Side-chain recognition between a minibinder and a gammaproteobacterial periplasmic protein

The target is a periplasmic protein from Gammaproteobacteria, or possibly one domain of it: MKSILLPPLFLLCSVAANAMDYKPVIQSLMNDVCSTSQNVSVCMYQFSAAVKAGKAIGENVELCKKVANEERAMLDCESSESSAQFVDALFDTNRKAVESVQ

The starting design is a minibinder of 92 residues: MEEAKEKLKKALRYILETDLSSEIALIYAKSAANRMFAIALPEERQNPEIGKAREESERLIQKAVESSGDPEAVRYYVREFARRLLAFLESQ

A model of the two together, with the target as the first chain:
Amino acid sequence: MKSILLPPLFLLCSVAANAMDYKPVIQSLMNDVCSTSQNVSVCMYQFSAAVKAGKAIGENVELCKKVANEERAMLDCESSESSAQFVDALFDTNRKAVESVQ
Amino acid sequence: MEEAKEKLKKALRYILETDLSSEIALIYAKSAANRMFAIALPEERQNPEIGKAREESERLIQKAVESSGDPEAVRYYVREFARRLLAFLESQ
């Protein structure tokens, strides 16, 4: 029980404990952002487009890890990696701006 | 934006002109489809044909992914994706 079964059980428990459902988080953020918009449908489209752009950037960065250096230009890896850094910087900048007002 | 379209066209031509394994072809195609989304995003509300091309591209990539385990089917859908998207971009 303890030495052999515990590591597999511990891994299964860790995976279950780390499982997160991001759907309600994304929907709550979208509703908060768009609740006062003059056109809720356009706001929700634009919000979801931004989320989808981040998803596309992240996916391309991961694909770039799977190819040789010679193939990075074909996937436009430098642009995708720069875009990912921009997304992080954009979030940090806006978070600091909100904190300085509060 | 025009530079991004030209780079994408070059990538699509490479997919069509090179004998790629199904695994590598799918990697290149997924990357190309992600880049098409970035090109379409600022313009598709004003030009619905760009949105339609993006949606068709996403559909073909999904079919390629669902065909994993059948290399011939994967290559077919990747090449259809590349052929149709390249034709659209050249028509713009």

The site is mostly helical, and binder helix 2 covers much of it, from target Val42 and Tyr45, past Ala53 and Leu63, to Met74 and Leu75. Binder helix 1 meets target Met74 and Asp76, while helix 3 reaches target Lys52. All structures and binding changes here are computed, by a model that assesses predicted interfaces, and none is measured. Each round tests a mutation against the working design, the best variant so far.

1. E58R lowers predicted affinity, and the starting design stays. Glu58, on binder helix 3, forms a salt bridge with target Lys52, whereas arginine finds no lasting partner. The likely cost is the loss of an attractive charge pair, perhaps compounded by placing a positive group near the lysine.

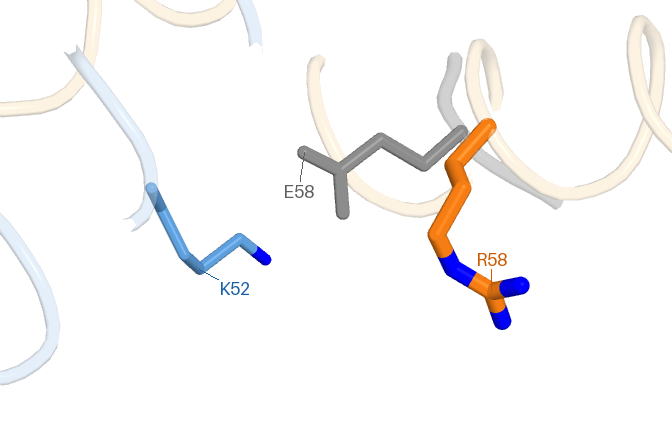
E58R beside target Lys52, with the old side chain in gray, the new one in orange and the target in blue. Only one of the repeated predictions is pictured each time, with dashes for its possible hydrogen bonds; a bond that most other predictions lack is treated as absent in the text.

2. L41M comes out ahead in the prediction and enters the working design. Both side chains rest against target Ala49 from helix 2, so the flexible, unbranched methionine may simply fit better. Further along the helix, binder Asn34 gains hydrogen bonds to target Glu59 and Asn60, while binder Ser31 loses its own to Asn60 and the Leu75 backbone. The benefit therefore need not be local.

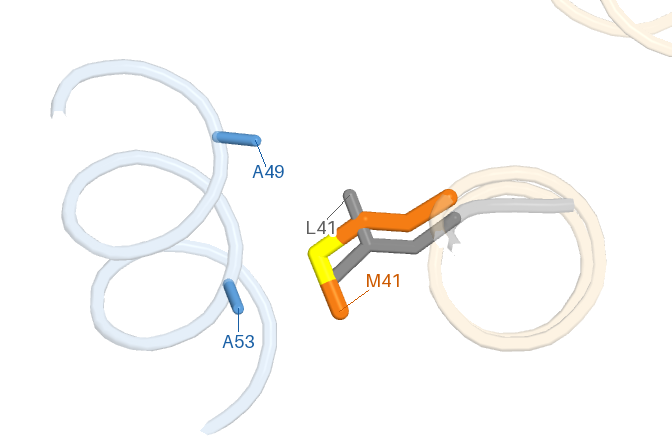
L41M with target Ala49 and Ala53.

3. S31E is predicted to destabilize the complex and is set aside. Ser31, midway along binder helix 2, lies against target Leu75. Glutamate keeps that contact, presses on target Asn60 and hydrogen-bonds to it through the binder backbone. Its carboxylate gains no charged partner, however, and the cost of fitting a longer, charged group here may outweigh the added contact.

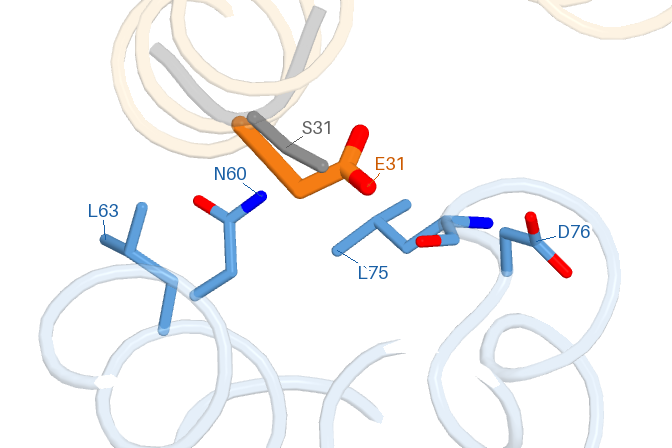
S31E among target Asn60, Leu63, Leu75 and Asp76.

4. R45I leaves predicted affinity about the same, so Arg45 stays. This helix 2 arginine touches target Val42 and Tyr45, and isoleucine retains only the tyrosine. Since the arginine makes no salt bridge, its contribution is plausibly nonpolar contact, which isoleucine can also supply.

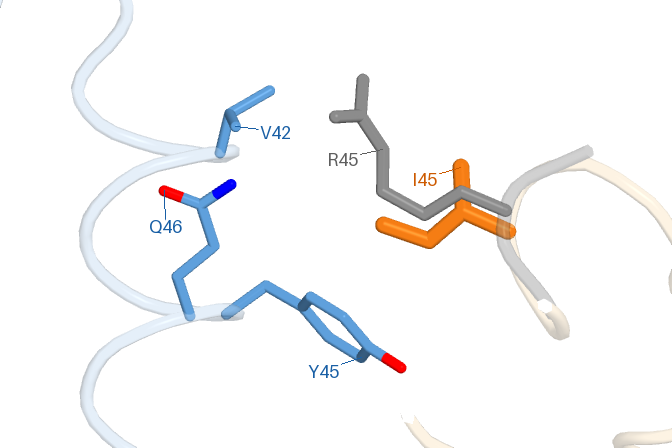
R45I near target Val42, Tyr45 and Gln46.

5. With E44L, predicted affinity falls steeply, and the mutation is dropped. Glu44 on binder helix 2 hydrogen-bonds to target Tyr45, which a leucine side chain cannot do. The mutant cannot be placed reliably on the target, so there are no new contacts to show whether this bond accounts for so large an effect.

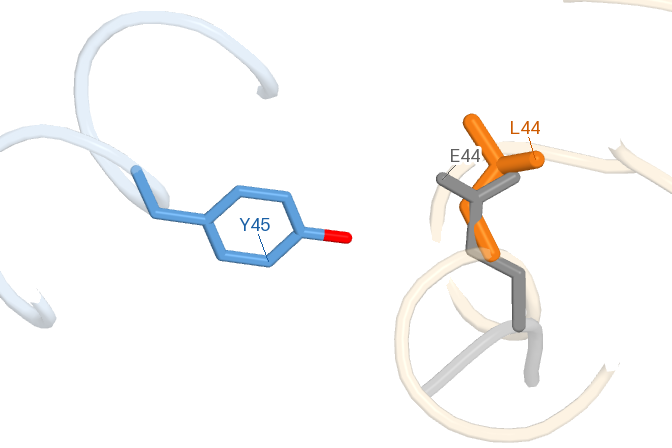
E44L beside target Tyr45.

6. I24K raises predicted affinity sharply and joins L41M in the working design. Ile24 on binder helix 2 has no persistent contact with the target, but lysine forms a salt bridge with target Glu71. Binder Lys10 also settles against target Met74. The long, positive side chain appears to put an idle position to use by reaching an acidic group.

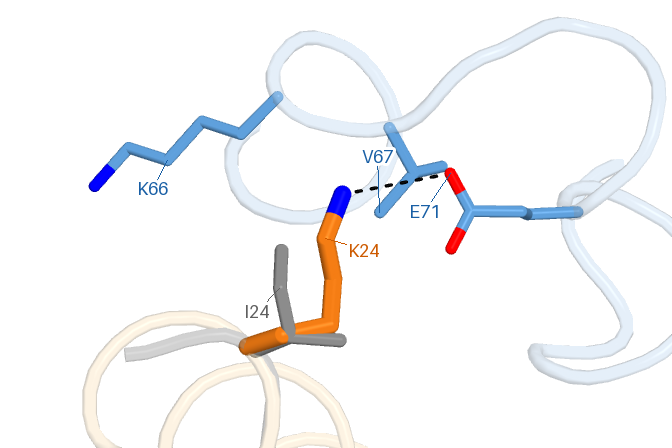
I24K with target Lys66, Val67 and Glu71.

7. I27D is predicted to be tolerated, with no clear gain, and is not adopted. Ile27 on binder helix 2 leans on target Leu63 and Lys66. Aspartate still touches Leu63 and forms a salt bridge with Lys66. Around it, binder Tyr14 and Tyr28 gain contacts, but binder Lys24 loses its bridge to target Glu71 and binder Lys30 leaves Leu63. The gains and losses seem to cancel.

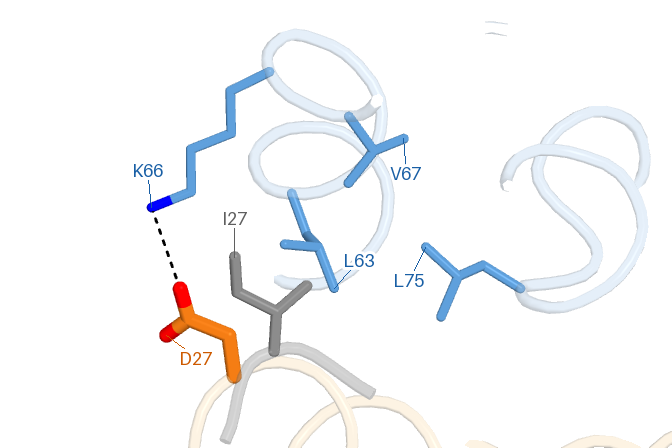
I27D among target Leu63, Lys66, Val67 and Leu75.

8. K30S comes out behind in the prediction, so Lys30 remains. Either residue touches target Leu63 from helix 2, although serine offers far less hydrocarbon than the stem of a lysine. Binder Asn34 also loses its hydrogen bonds to target Glu59 and Asn60 as binder Ser31 regains its earlier ones. Thinner cover over Leu63, this polar rearrangement or both could be responsible.

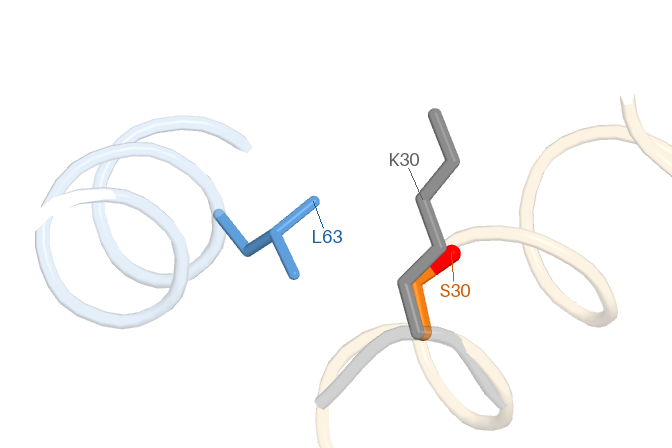
K30S beside target Leu63.

9. I27N is predicted to be severely damaging and is rejected. Asparagine keeps contact with target Leu63 but lets go of Lys66, and binder Lys10 and Ala11 come away from target Met74. Aspartate, nearly the same size, is tolerated in round 7. Together the rounds suggest that giving up isoleucine's nonpolar contact is costly unless a charge pair with Lys66 compensates.

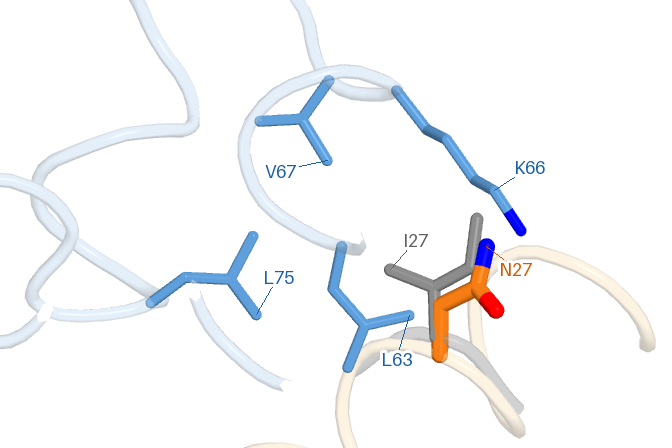
I27N among target Leu63, Lys66, Val67 and Leu75.

10. Predicted affinity falls with E58Q, and the working design is unchanged. Glutamine has roughly the shape of binder Glu58 without its charge, and it makes no stable contact in place of the salt bridge to target Lys52. Binder Asn34 loses its hydrogen bonds too. As neutral and positive replacements both fare worse, the negative charge itself probably matters.

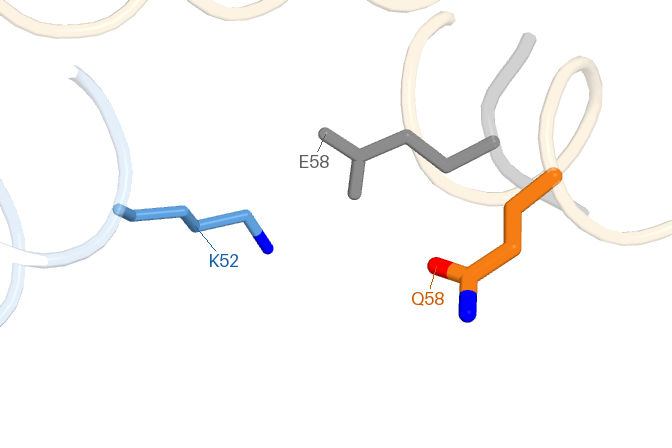
E58Q beside target Lys52.

11. K24L comes out far behind in the prediction, so Lys24 is kept. Leucine only grazes target Val67 and Glu71, and the salt bridge to Glu71 disappears, along with the contact between binder Lys10 and target Met74. This mirrors round 6. Neither leucine nor isoleucine engages this spot well, which points to charge and reach as the useful properties.

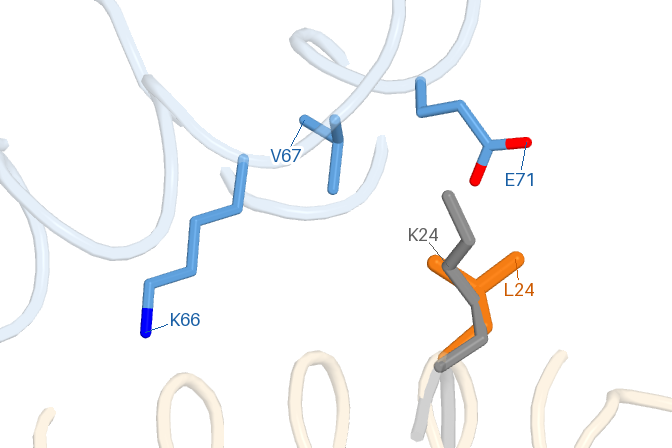
K24L with target Lys66, Val67 and Glu71.

12. A38L is predicted to stabilize the complex and is carried forward. Ala38 on binder helix 2 makes no sustained contact, whereas leucine reaches target Ala53, Ala56 and Ile57, with no other contacts changing. The small target alanines presumably leave room for a larger side chain, which can then shield this nonpolar patch from water.

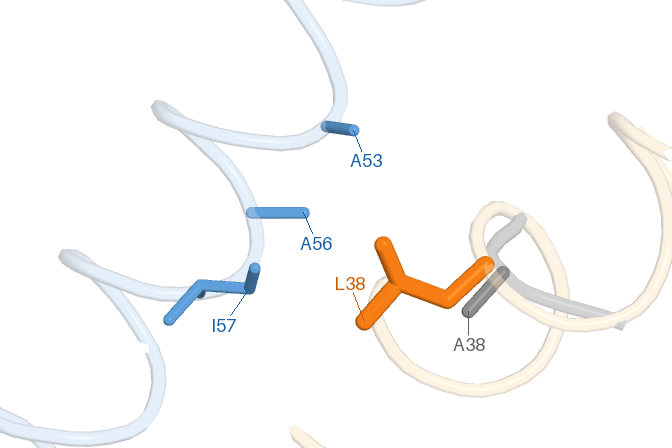
A38L with target Ala53, Ala56 and Ile57.

13. K7R makes little difference to predicted affinity, and Lys7 stays. From binder helix 1, both residues form a salt bridge with target Asp76. Arginine adds some close contact with that aspartate, as does binder Arg35, without evident benefit. Either positive side chain seems sufficient.

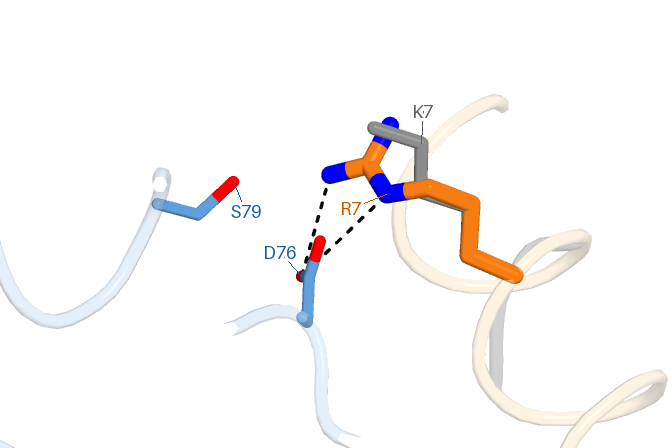
K7R near target Asp76 and Ser79.

14. M41E comes out level in the prediction, leaving Met41 in place. Glutamate preserves the contact with target Ala49 and adds a hydrogen bond to target Tyr45, while binder Arg45 loses touch with that ring. Methionine and glutamate both have a flexible, unbranched stem, which may suit this position better than the earlier leucine does.

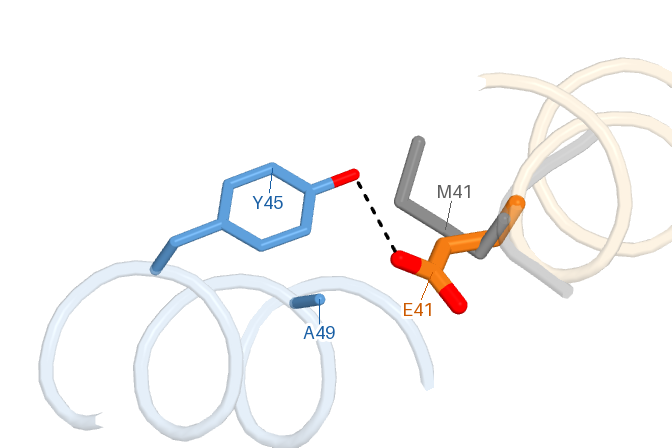
M41E with target Tyr45 and Ala49.

15. S31A is predicted to be neutral, and the working design keeps serine. Alanine maintains both the contact with target Leu75 and the hydrogen bond to target Asn60, which uses the binder backbone. The serine hydroxyl thus appears dispensable in this setting.

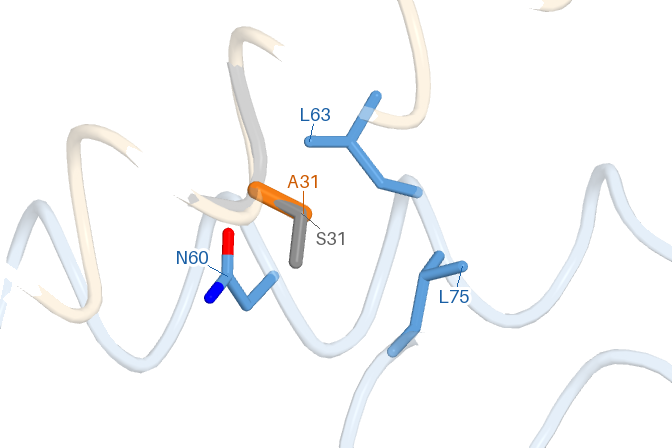
S31A among target Asn60, Leu63 and Leu75.

16. S31F is predicted to destabilize the complex greatly and is discarded. Phenylalanine keeps the backbone hydrogen bond and extends its packing beyond target Leu75 to Asn60, Leu63 and Cys64. Meanwhile, target Met74 loses its contact with binder Ala11 and its backbone hydrogen bond with binder Arg35. The ring probably wedges the surfaces apart, a reading consistent with alanine being tolerated and glutamate being unfavorable.

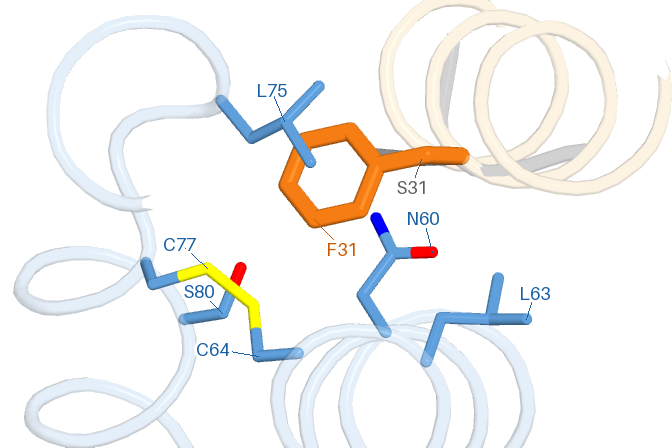
S31F among target Asn60, Leu63, Cys64, Leu75, Cys77 and Ser80.

The best design overall is I24K+A38L+L41M, with a confidently modelled interface and a predicted affinity far above that of the start: MEEAKEKLKKALRYILETDLSSEKALIYAKSAANRMFLIAMPEERQNPEIGKAREESERLIQKAVESSGDPEAVRYYVREFARRLLAFLESQ

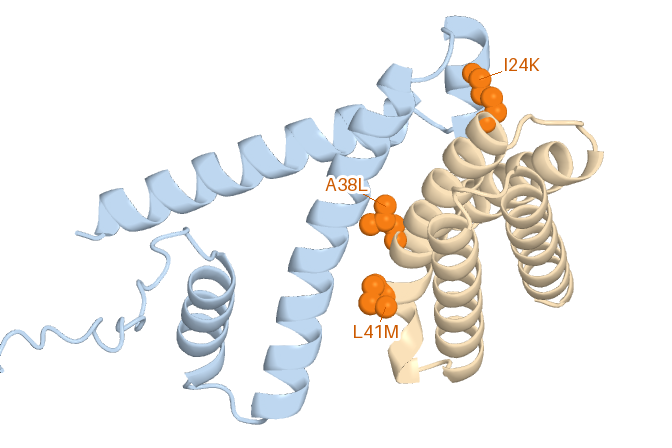
The whole final complex, with the target in pale blue, the binder in pale orange and the side chains that differ from the start as orange spheres.

The predictions favor a binder that covers the target's nonpolar surface with helix 2. That means leucine at binder position 38 against target Ala53, Ala56 and Ile57, and methionine or glutamate at 41 over target Ala49. Binder position 27 suits isoleucine, or an aspartate that pairs with target Lys66. Lysine is preferred to serine at 30, and position 31 should stay as small as serine or alanine. Binder Tyr28, Asn34, Arg35 and Phe37, and the helix 1 residues around target Met74, also carry contacts, though no round varies them.

Around this core, the predictions favor complementary charges: binder Lys24 for target Glu71, binder Glu58 for target Lys52, and lysine or arginine at binder position 7 for target Asp76. Binder position 45 accepts arginine or isoleucine. Glu44 is best retained, although its hydrogen bond to target Tyr45 is absent from the final model and its role is uncertain. The binder changes to avoid are phenylalanine or glutamate at 31, asparagine at 27, serine at 30, an aliphatic residue at 24, leucine at 44 and loss of the negative charge at 58.